The target is a YdhG-like domain-containing protein from Chloroflexota.

Target sequence: MAENNHQTFEAFLIHYPVSVQKLARNARTLIQAAMPASVEQFDPSANLIAYGLDRSYKGLVCGITLHKAYINIMFAQGASLPDPQGLLQGTGKLARHIRVERMADLEAPEIRSLLETALQRKTQ

Starting binder sequence: MKLLGILYVKDKETGKTTVYKIRAKNLEELEHKIDDLLEEKDLGFVHIVDNEDAEEEDEDGYVLKEVDVTNPPSGFKLKLKIRKVDSLN

In silico complex, binder last:
Amino acid sequence: MAENNHQTFEAFLIHYPVSVQKLARNARTLIQAAMPASVEQFDPSANLIAYGLDRSYKGLVCGITLHKAYINIMFAQGASLPDPQGLLQGTGKLARHIRVERMADLEAPEIRSLLETALQRKTQ
Amino acid sequence: MKLLGILYVKDKETGKTTVYKIRAKNLEELEHKIDDLLEEKDLGFVHIVDNEDAEEEDEDGYVLKEVDVTNPPSGFKLKLKIRKVDSLN
Repeated sequence: MAENNHQTFEAFLIHYPVSVQKLARNARTLIQAAMPASVEQFDPSANLIAYGLDRSYKGLVCGITLHKAYINIMFAQGASLPDPQGLLQGTGKLARHIRVERMADLEAPEIRSLLETALQRKTQ
Repeated sequence: MKLLGILYVKDKETGKTTVYKIRAKNLEELEHKIDDLLEEKDLGFVHIVDNEDAEEEDEDGYVLKEVDVTNPPSGFKLKLKIRKVDSLN
């Protein structure tokens, strides 16, 4: 019986501070509402919850990275996303993120728009 | 400041690790060079996020930065260490 690599969301979260767990739960709800058919993957070695069209990196749309006091919502091809409110951070060729330090950071309606646009570009 | 990126690429099937050393004058140049390499090798991308919680000294006295490396699932495991160096050679 293969037991390795199976992860659940709660088992993944237990190793993080409670404040970070709360942020991650709310970010996950937001992402799943925008992308209900997405494939969710847990990678503890990268502190990452990944969301994509499939399990490949080419199908990756976004993710949650978890840190000691905050999370990031990462957009795999965020450099190409329209961002008129300037929420996205990063300097790489492809990926961007939104730093979420408190619950209020998740209330920006532009986050939902970014998620929806990122999903649309992957499904075209 | 001058940087050395040490990118470890482990093939999950064979267990073989290939190591790339990339020198850059700053983080943005390093990140772009690594993205170019990963794109050429079809390995994914790297996303570098400053992480104040991840400082580590090894025998060379370098400060390591923790980075987000997103390449799941590709058959490869990626790890990136970033060290400060005196030169770009």

All structures and binding effects described here are computed predictions, and none has been tested experimentally.

The first mutant has glutamine in place of binder Val49, a strand residue that only grazes target Tyr70, Asn72 and His97. Predicted affinity stays about the same, and the starting binder remains the working design. The glutamine hydrogen bonds to target Thr65 and Asn72, perhaps only repaying the cost of displacing water.

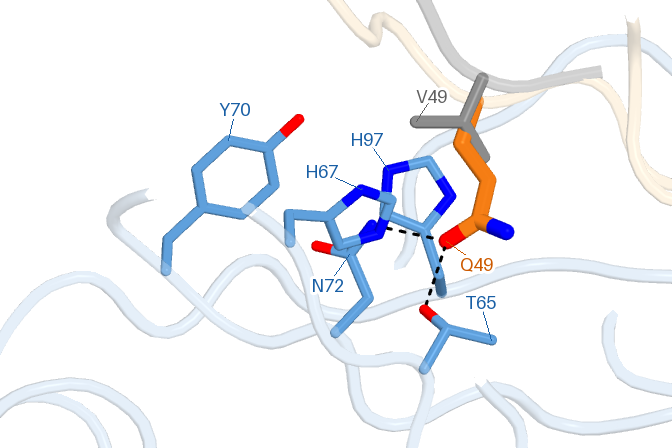
Glutamine (orange) in place of binder Val49 (gray), with target Thr65, Tyr70, Asn72 and His97 (blue). In every panel, a dashed line is a polar contact in that particular model; some don't hold up in repeat predictions, and the text doesn't count them.

The next mutant has glutamate in place of Asp36, which forms a salt bridge from the binder's first helix to target Lys93. It produces weaker predicted binding and is set aside. Glutamate keeps the charge but hardly reaches the lysine, suggesting that its extra methylene misplaces the carboxylate.

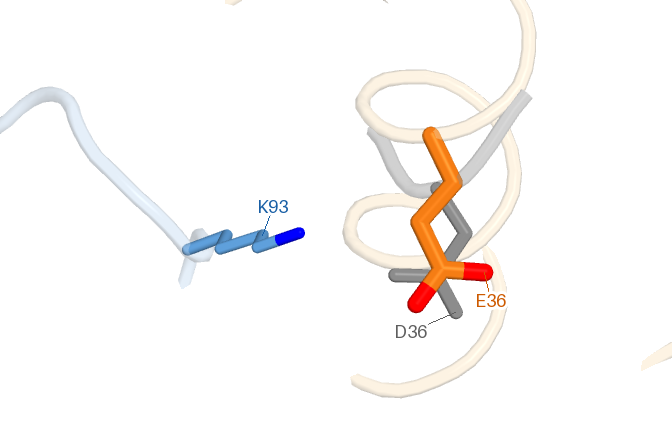
Glutamate in place of Asp36, with target Lys93.

Asparagine is tested in place of Gly44, a binder loop residue in faint contact with target Tyr57. The model suggests lower affinity, and the glycine stays. Asparagine rests against Tyr57, but binder Asp42 loses its hydrogen bond to that tyrosine and binder His47 leaves target Arg96. A side chain here may disturb the loop.

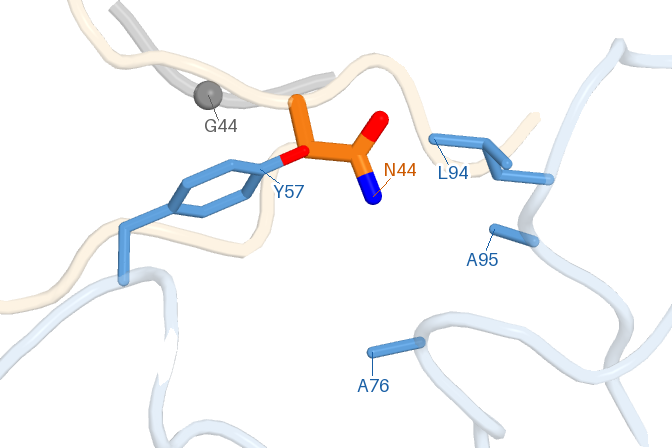
Asparagine in place of Gly44 near target Tyr57, with the old binder superposed on the new pose.

A double mutant has tryptophan in place of Asp35 and glutamate in place of His47. Binder Asp35 lies against target Lys93 and hydrogen bonds to its backbone, while binder His47 contacts target Ala95, Arg96 and His97, hydrogen bonding to the last. The target is predicted to find this a far looser partner, and both mutations are discarded. No reliable binding pose emerges, and the loss cannot be assigned to either mutation alone.

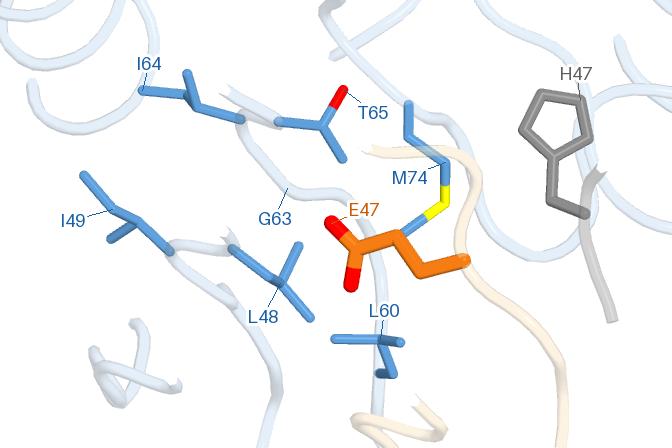
Glutamate in place of His47, superposed on the earlier pose, with target Leu48, Leu60, Thr65 and Met74.

Another pairs alanine in place of binder Asp68, which rests on target Thr65, with threonine in place of binder Asn71, which rests on target Tyr57. The modeled grip neither tightens nor loosens appreciably, and neither mutation is kept. Alanine makes no persistent contact, while threonine still meets Tyr57, so the original side chains probably contribute little that is specific.

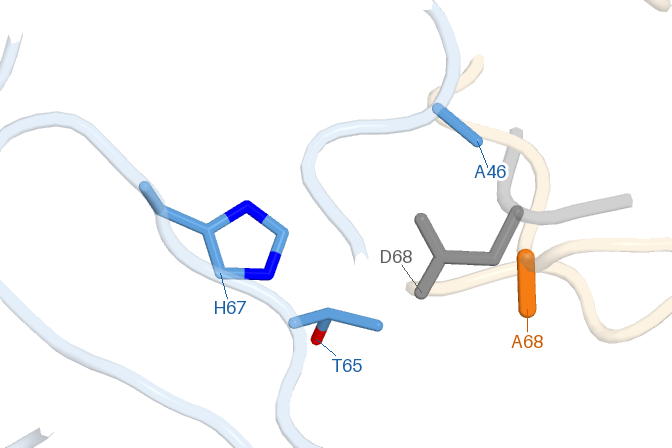
Alanine in place of Asp68, with target Ala46, Thr65 and His67.

Leucine is next tried in place of binder Gly44, the residue that brushes target Tyr57. Predicted affinity goes down, and the mutant is dropped. Leucine reaches target Ala76, Leu94 and Ala95, but the binder shifts, losing hydrogen bonds from its Glu31 to the target Gly92 backbone and from its Asp42 to Tyr57. As with asparagine, the added bulk appears to cost more than its contacts return.

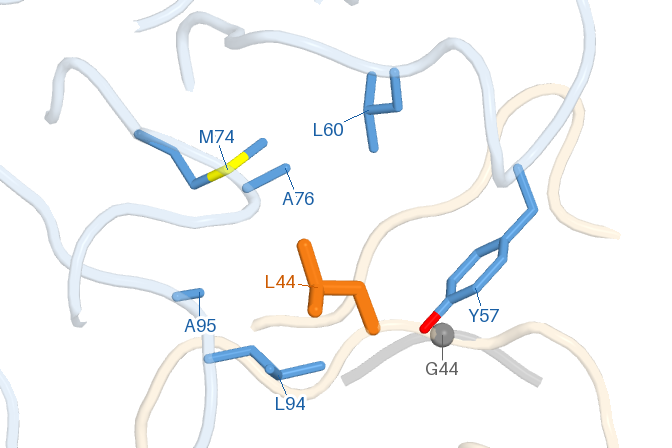
Leucine in place of Gly44 near target Ala76, Leu94 and Ala95, with the old binder superposed on the new pose.

The following mutant has only aspartate in place of binder His47, the strand residue lying on target Ala95, Arg96 and His97. It produces tighter predicted binding and becomes the working design. Aspartate retains the Ala95 contact and the His97 hydrogen bond, and touches target Met74 instead of Arg96. A compact, charged acceptor may suit His97 better than a second imidazole does.

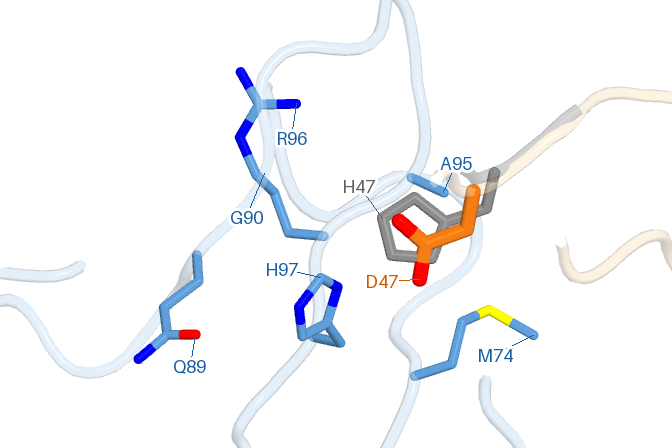
Aspartate in place of His47, with target Met74, Ala95, Arg96 and His97.

Phenylalanine is then put in place of binder Asp68, which now hydrogen bonds to target His67. The model leaves affinity about where it was, and the aspartate is retained. The ring lies against target Thr65 and His67, while binder Thr70 and Pro73 lose contact with target Thr65 and Ala50, respectively. Gains and losses may cancel at this apparently tolerant position.

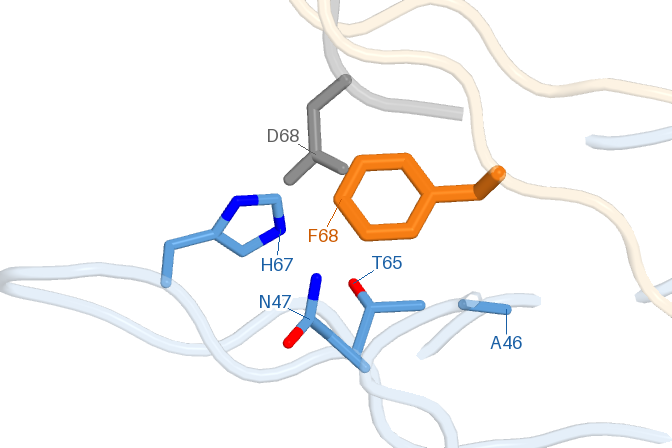
Phenylalanine in place of Asp68 near target Thr65 and His67, with the old binder superposed on the new pose.

The next mutation is asparagine in place of binder Asp35, which hydrogen bonds to the target Lys93 backbone. The target is expected to find this a much looser partner, so Asp35 stays. The model cannot place the mutant with confidence. Because the two side chains are nearly the same size, the negative charge probably matters, both in accepting the backbone hydrogen bond and in complementing the lysine.

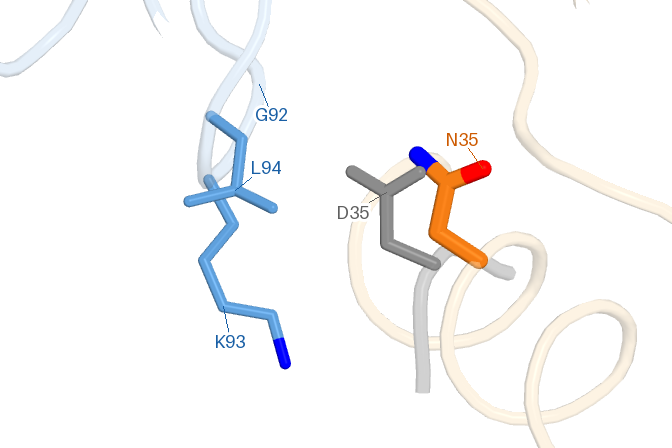
Asparagine in place of Asp35, with target Gly92, Lys93 and Leu94.

Tryptophan is tested in place of binder Asp36, the salt bridge partner of target Lys93. The predicted grip loosens, and the mutation is not kept. The binder adopts a different pose, with the indole against target Leu48, Leu60, Cys62, Gly63, Met74 and Ala76. This largely nonpolar contact apparently does not make up for the original arrangement and its salt bridge.

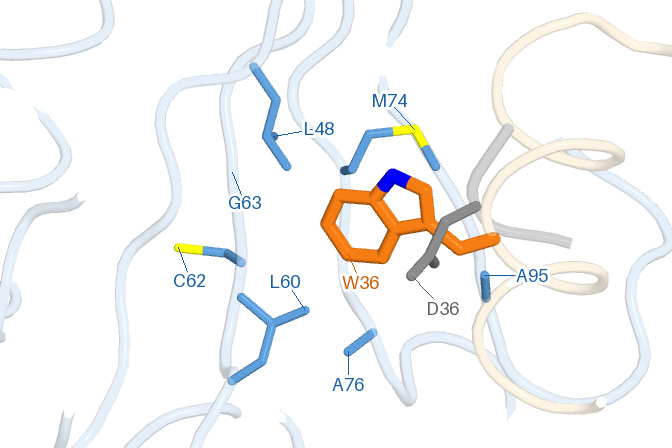
Tryptophan in place of Asp36 near target Leu48, Leu60, Met74 and Ala76, with the old binder superposed on the new pose.

Another mutant has asparagine in place of Phe45, a binder loop residue nestled against target Leu60, Met74, Ala76, Leu94 and Ala95. Predicted affinity falls sharply, and the mutant is discarded. No dependable pose is found, probably because a small polar amide cannot cover this hydrophobic patch.

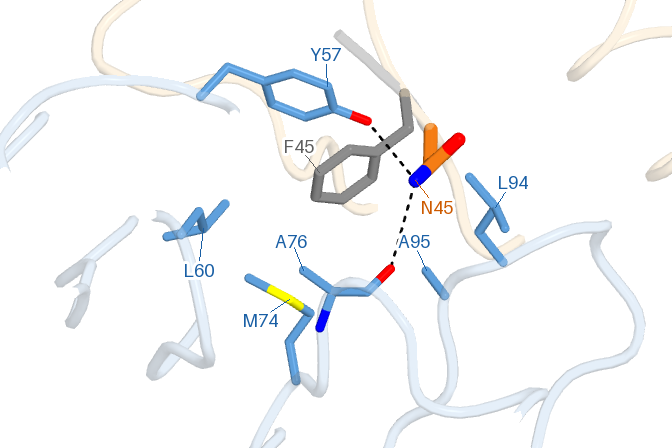
Asparagine in place of Phe45, with target Leu60, Met74, Ala76, Leu94 and Ala95.

Glutamate is tried in place of binder Asp42, which lies against target Tyr57 and hydrogen bonds to it. Modeled binding is essentially unaltered, and the working design stands. Glutamate only skims the tyrosine, so this hydrogen bond appears dispensable and is unlikely by itself to explain the results at binder position 44.

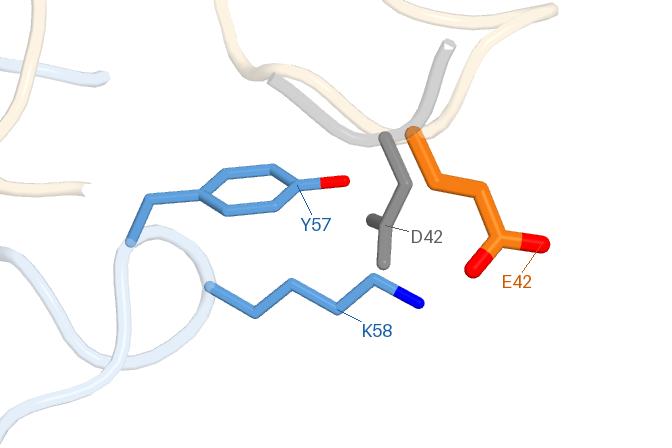
Glutamate in place of Asp42, with target Tyr57 and Lys58.

Aspartate is put in place of binder Val49, still in light contact with target Tyr70, Asn72 and His97. The model suggests little change in affinity, and valine is retained. Aspartate hydrogen bonds to Tyr70 and Asn72 and forms a salt bridge with target Arg99. As with glutamine, the new polar contacts may merely replace interactions with water.

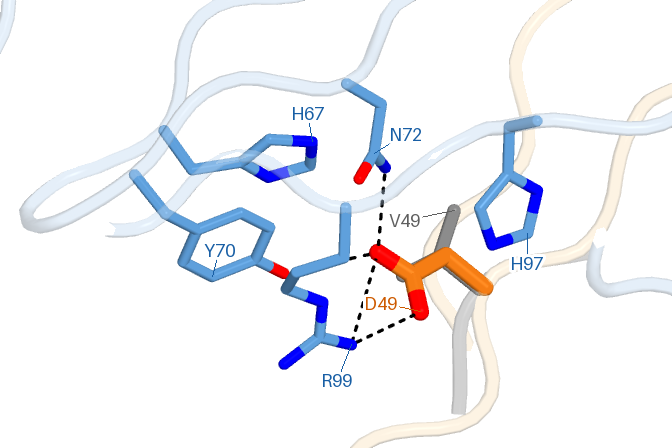
Aspartate in place of Val49, with target Tyr70, Asn72 and Arg99.

The next mutant has glutamate in place of binder Phe45, whose ring covers the patch around target Leu60 and Leu94. The target is predicted to find it a far looser partner, and it is set aside. The model settles on no credible pose, consistent with the cost of losing the ring and bringing a charge onto a nonpolar surface.

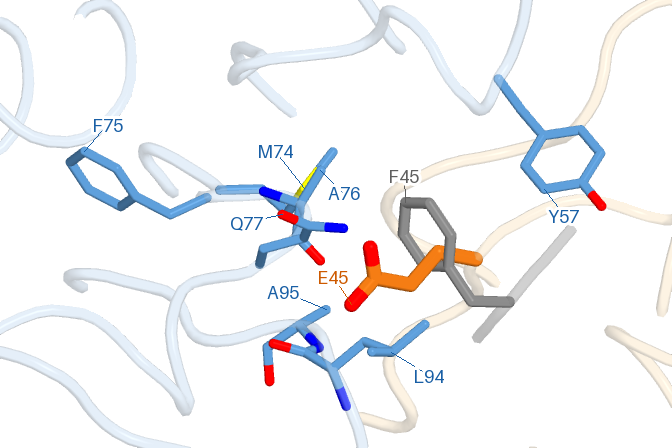
Glutamate in place of Phe45, superposed on the earlier pose, with target Met74, Ala76, Leu94 and Ala95.

A double mutant has aspartate in place of both Glu31 and Glu52. Binder Glu31 hydrogen bonds to target Thr91 and the Gly92 backbone, whereas binder Glu52 has no lasting target contact. The modeled grip tightens, and both mutations enter the working design. Asp31 keeps both hydrogen bonds and also packs against Thr91, Asp52 stays clear of the target, and binder Asp68 loses its bond to target His67. A closer fit at position 31 is a plausible cause, but neither mutation is tested alone.

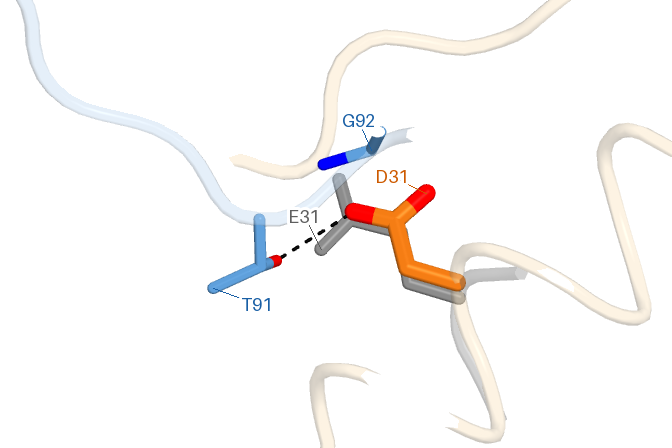
Aspartate in place of Glu31, with target Thr91 and Gly92.

Leucine is then tested in place of binder Asp31, with its hydrogen bonds to target Thr91 and Gly92. Predicted affinity goes down steeply, and Asp31 stays. Leucine touches Gly92 but can form neither bond, and a new salt bridge from binder Glu39 to target Lys93 does not compensate. This target loop seems to need a hydrogen bond acceptor here.

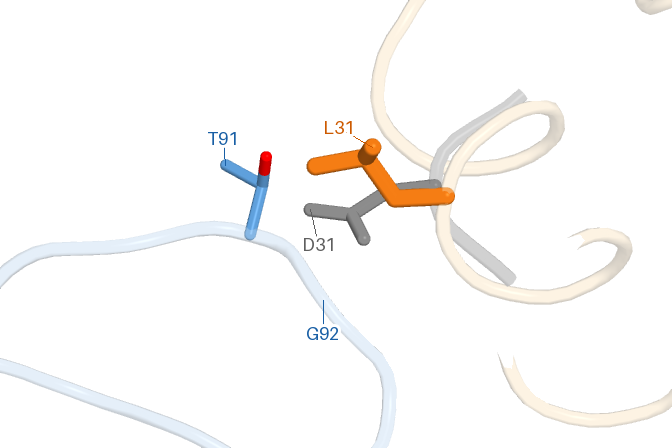
Leucine in place of Asp31, with target Thr91 and Gly92.

Tyrosine is tried in place of binder Phe45, now resting on target Leu60, Ala76, Leu94 and Ala95. It produces weaker predicted binding and is not kept. Tyrosine retains only Leu94 of these and meets target Tyr57, while binder Asp47 and Thr70 also lose contacts. The ring may explain why the loss is milder than with asparagine or glutamate, but the hydroxyl seems poorly suited to the patch.

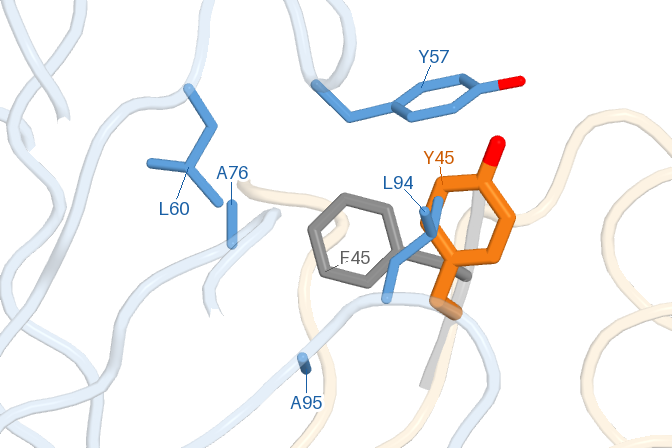
Tyrosine in place of Phe45, with target Tyr57, Leu60, Ala76, Leu94 and Ala95.

A further mutant combines isoleucine in place of binder Val49, which grazes target Tyr70, Asn72 and His97, with glutamate in place of binder Lys77, which grazes target Ser45. The model leaves affinity roughly where it was, and neither mutation is adopted. Isoleucine still makes only glancing contacts, glutamate rests against Ser45, and binder Asn51 gains a hydrogen bond to target Tyr70. These contacts are probably too peripheral to matter much.

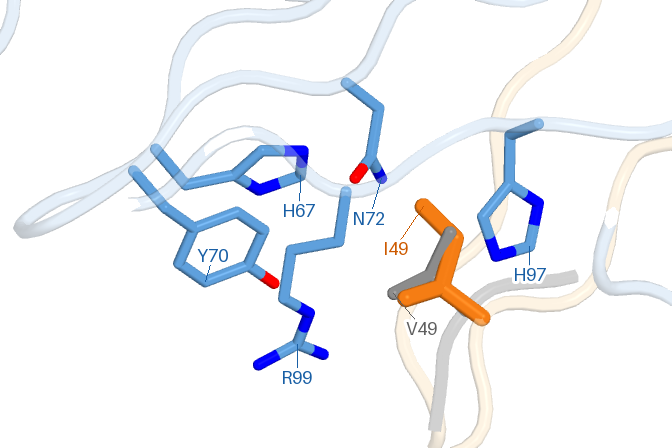
Isoleucine in place of Val49, with target His67, Tyr70, Asn72, His97 and Arg99.

The best design overall carries aspartate in place of Glu31, His47 and Glu52. It is predicted to bind far better than the starting binder, and its interface is modeled with confidence.

Final binder sequence: MKLLGILYVKDKETGKTTVYKIRAKNLEELDHKIDDLLEEKDLGFVDIVDNDDAEEEDEDGYVLKEVDVTNPPSGFKLKLKIRKVDSLN

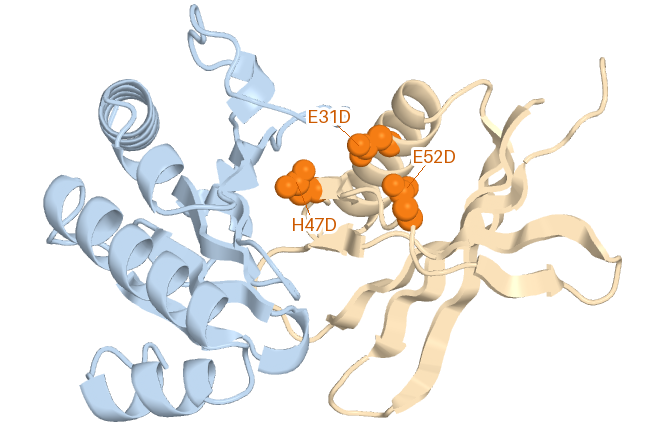
The final complex, with the target in pale blue, the binder in pale orange and the side chains that differ from the start as orange spheres.

The predictions favor a binder that sets short acidic side chains along the target loop from Thr91 to Lys93, with Asp31 bonding to Thr91 and Gly92, Asp35 to the Lys93 backbone and Asp36 to the lysine's charge. They also favor phenylalanine at binder position 45 on the nonpolar patch of target Leu60, Ala76, Leu94 and Ala95, glycine beside it at 44, and aspartate at 47 facing target His97. Binder positions 42, 49, 68, 71 and 77 tolerate the mutations tried, and extra contacts there bring no clear predicted gain. The changes to avoid are removing the charge at binder position 31 or 35, lengthening or enlarging the side chain at 36, adding a side chain at 44, and introducing a polar group at 45.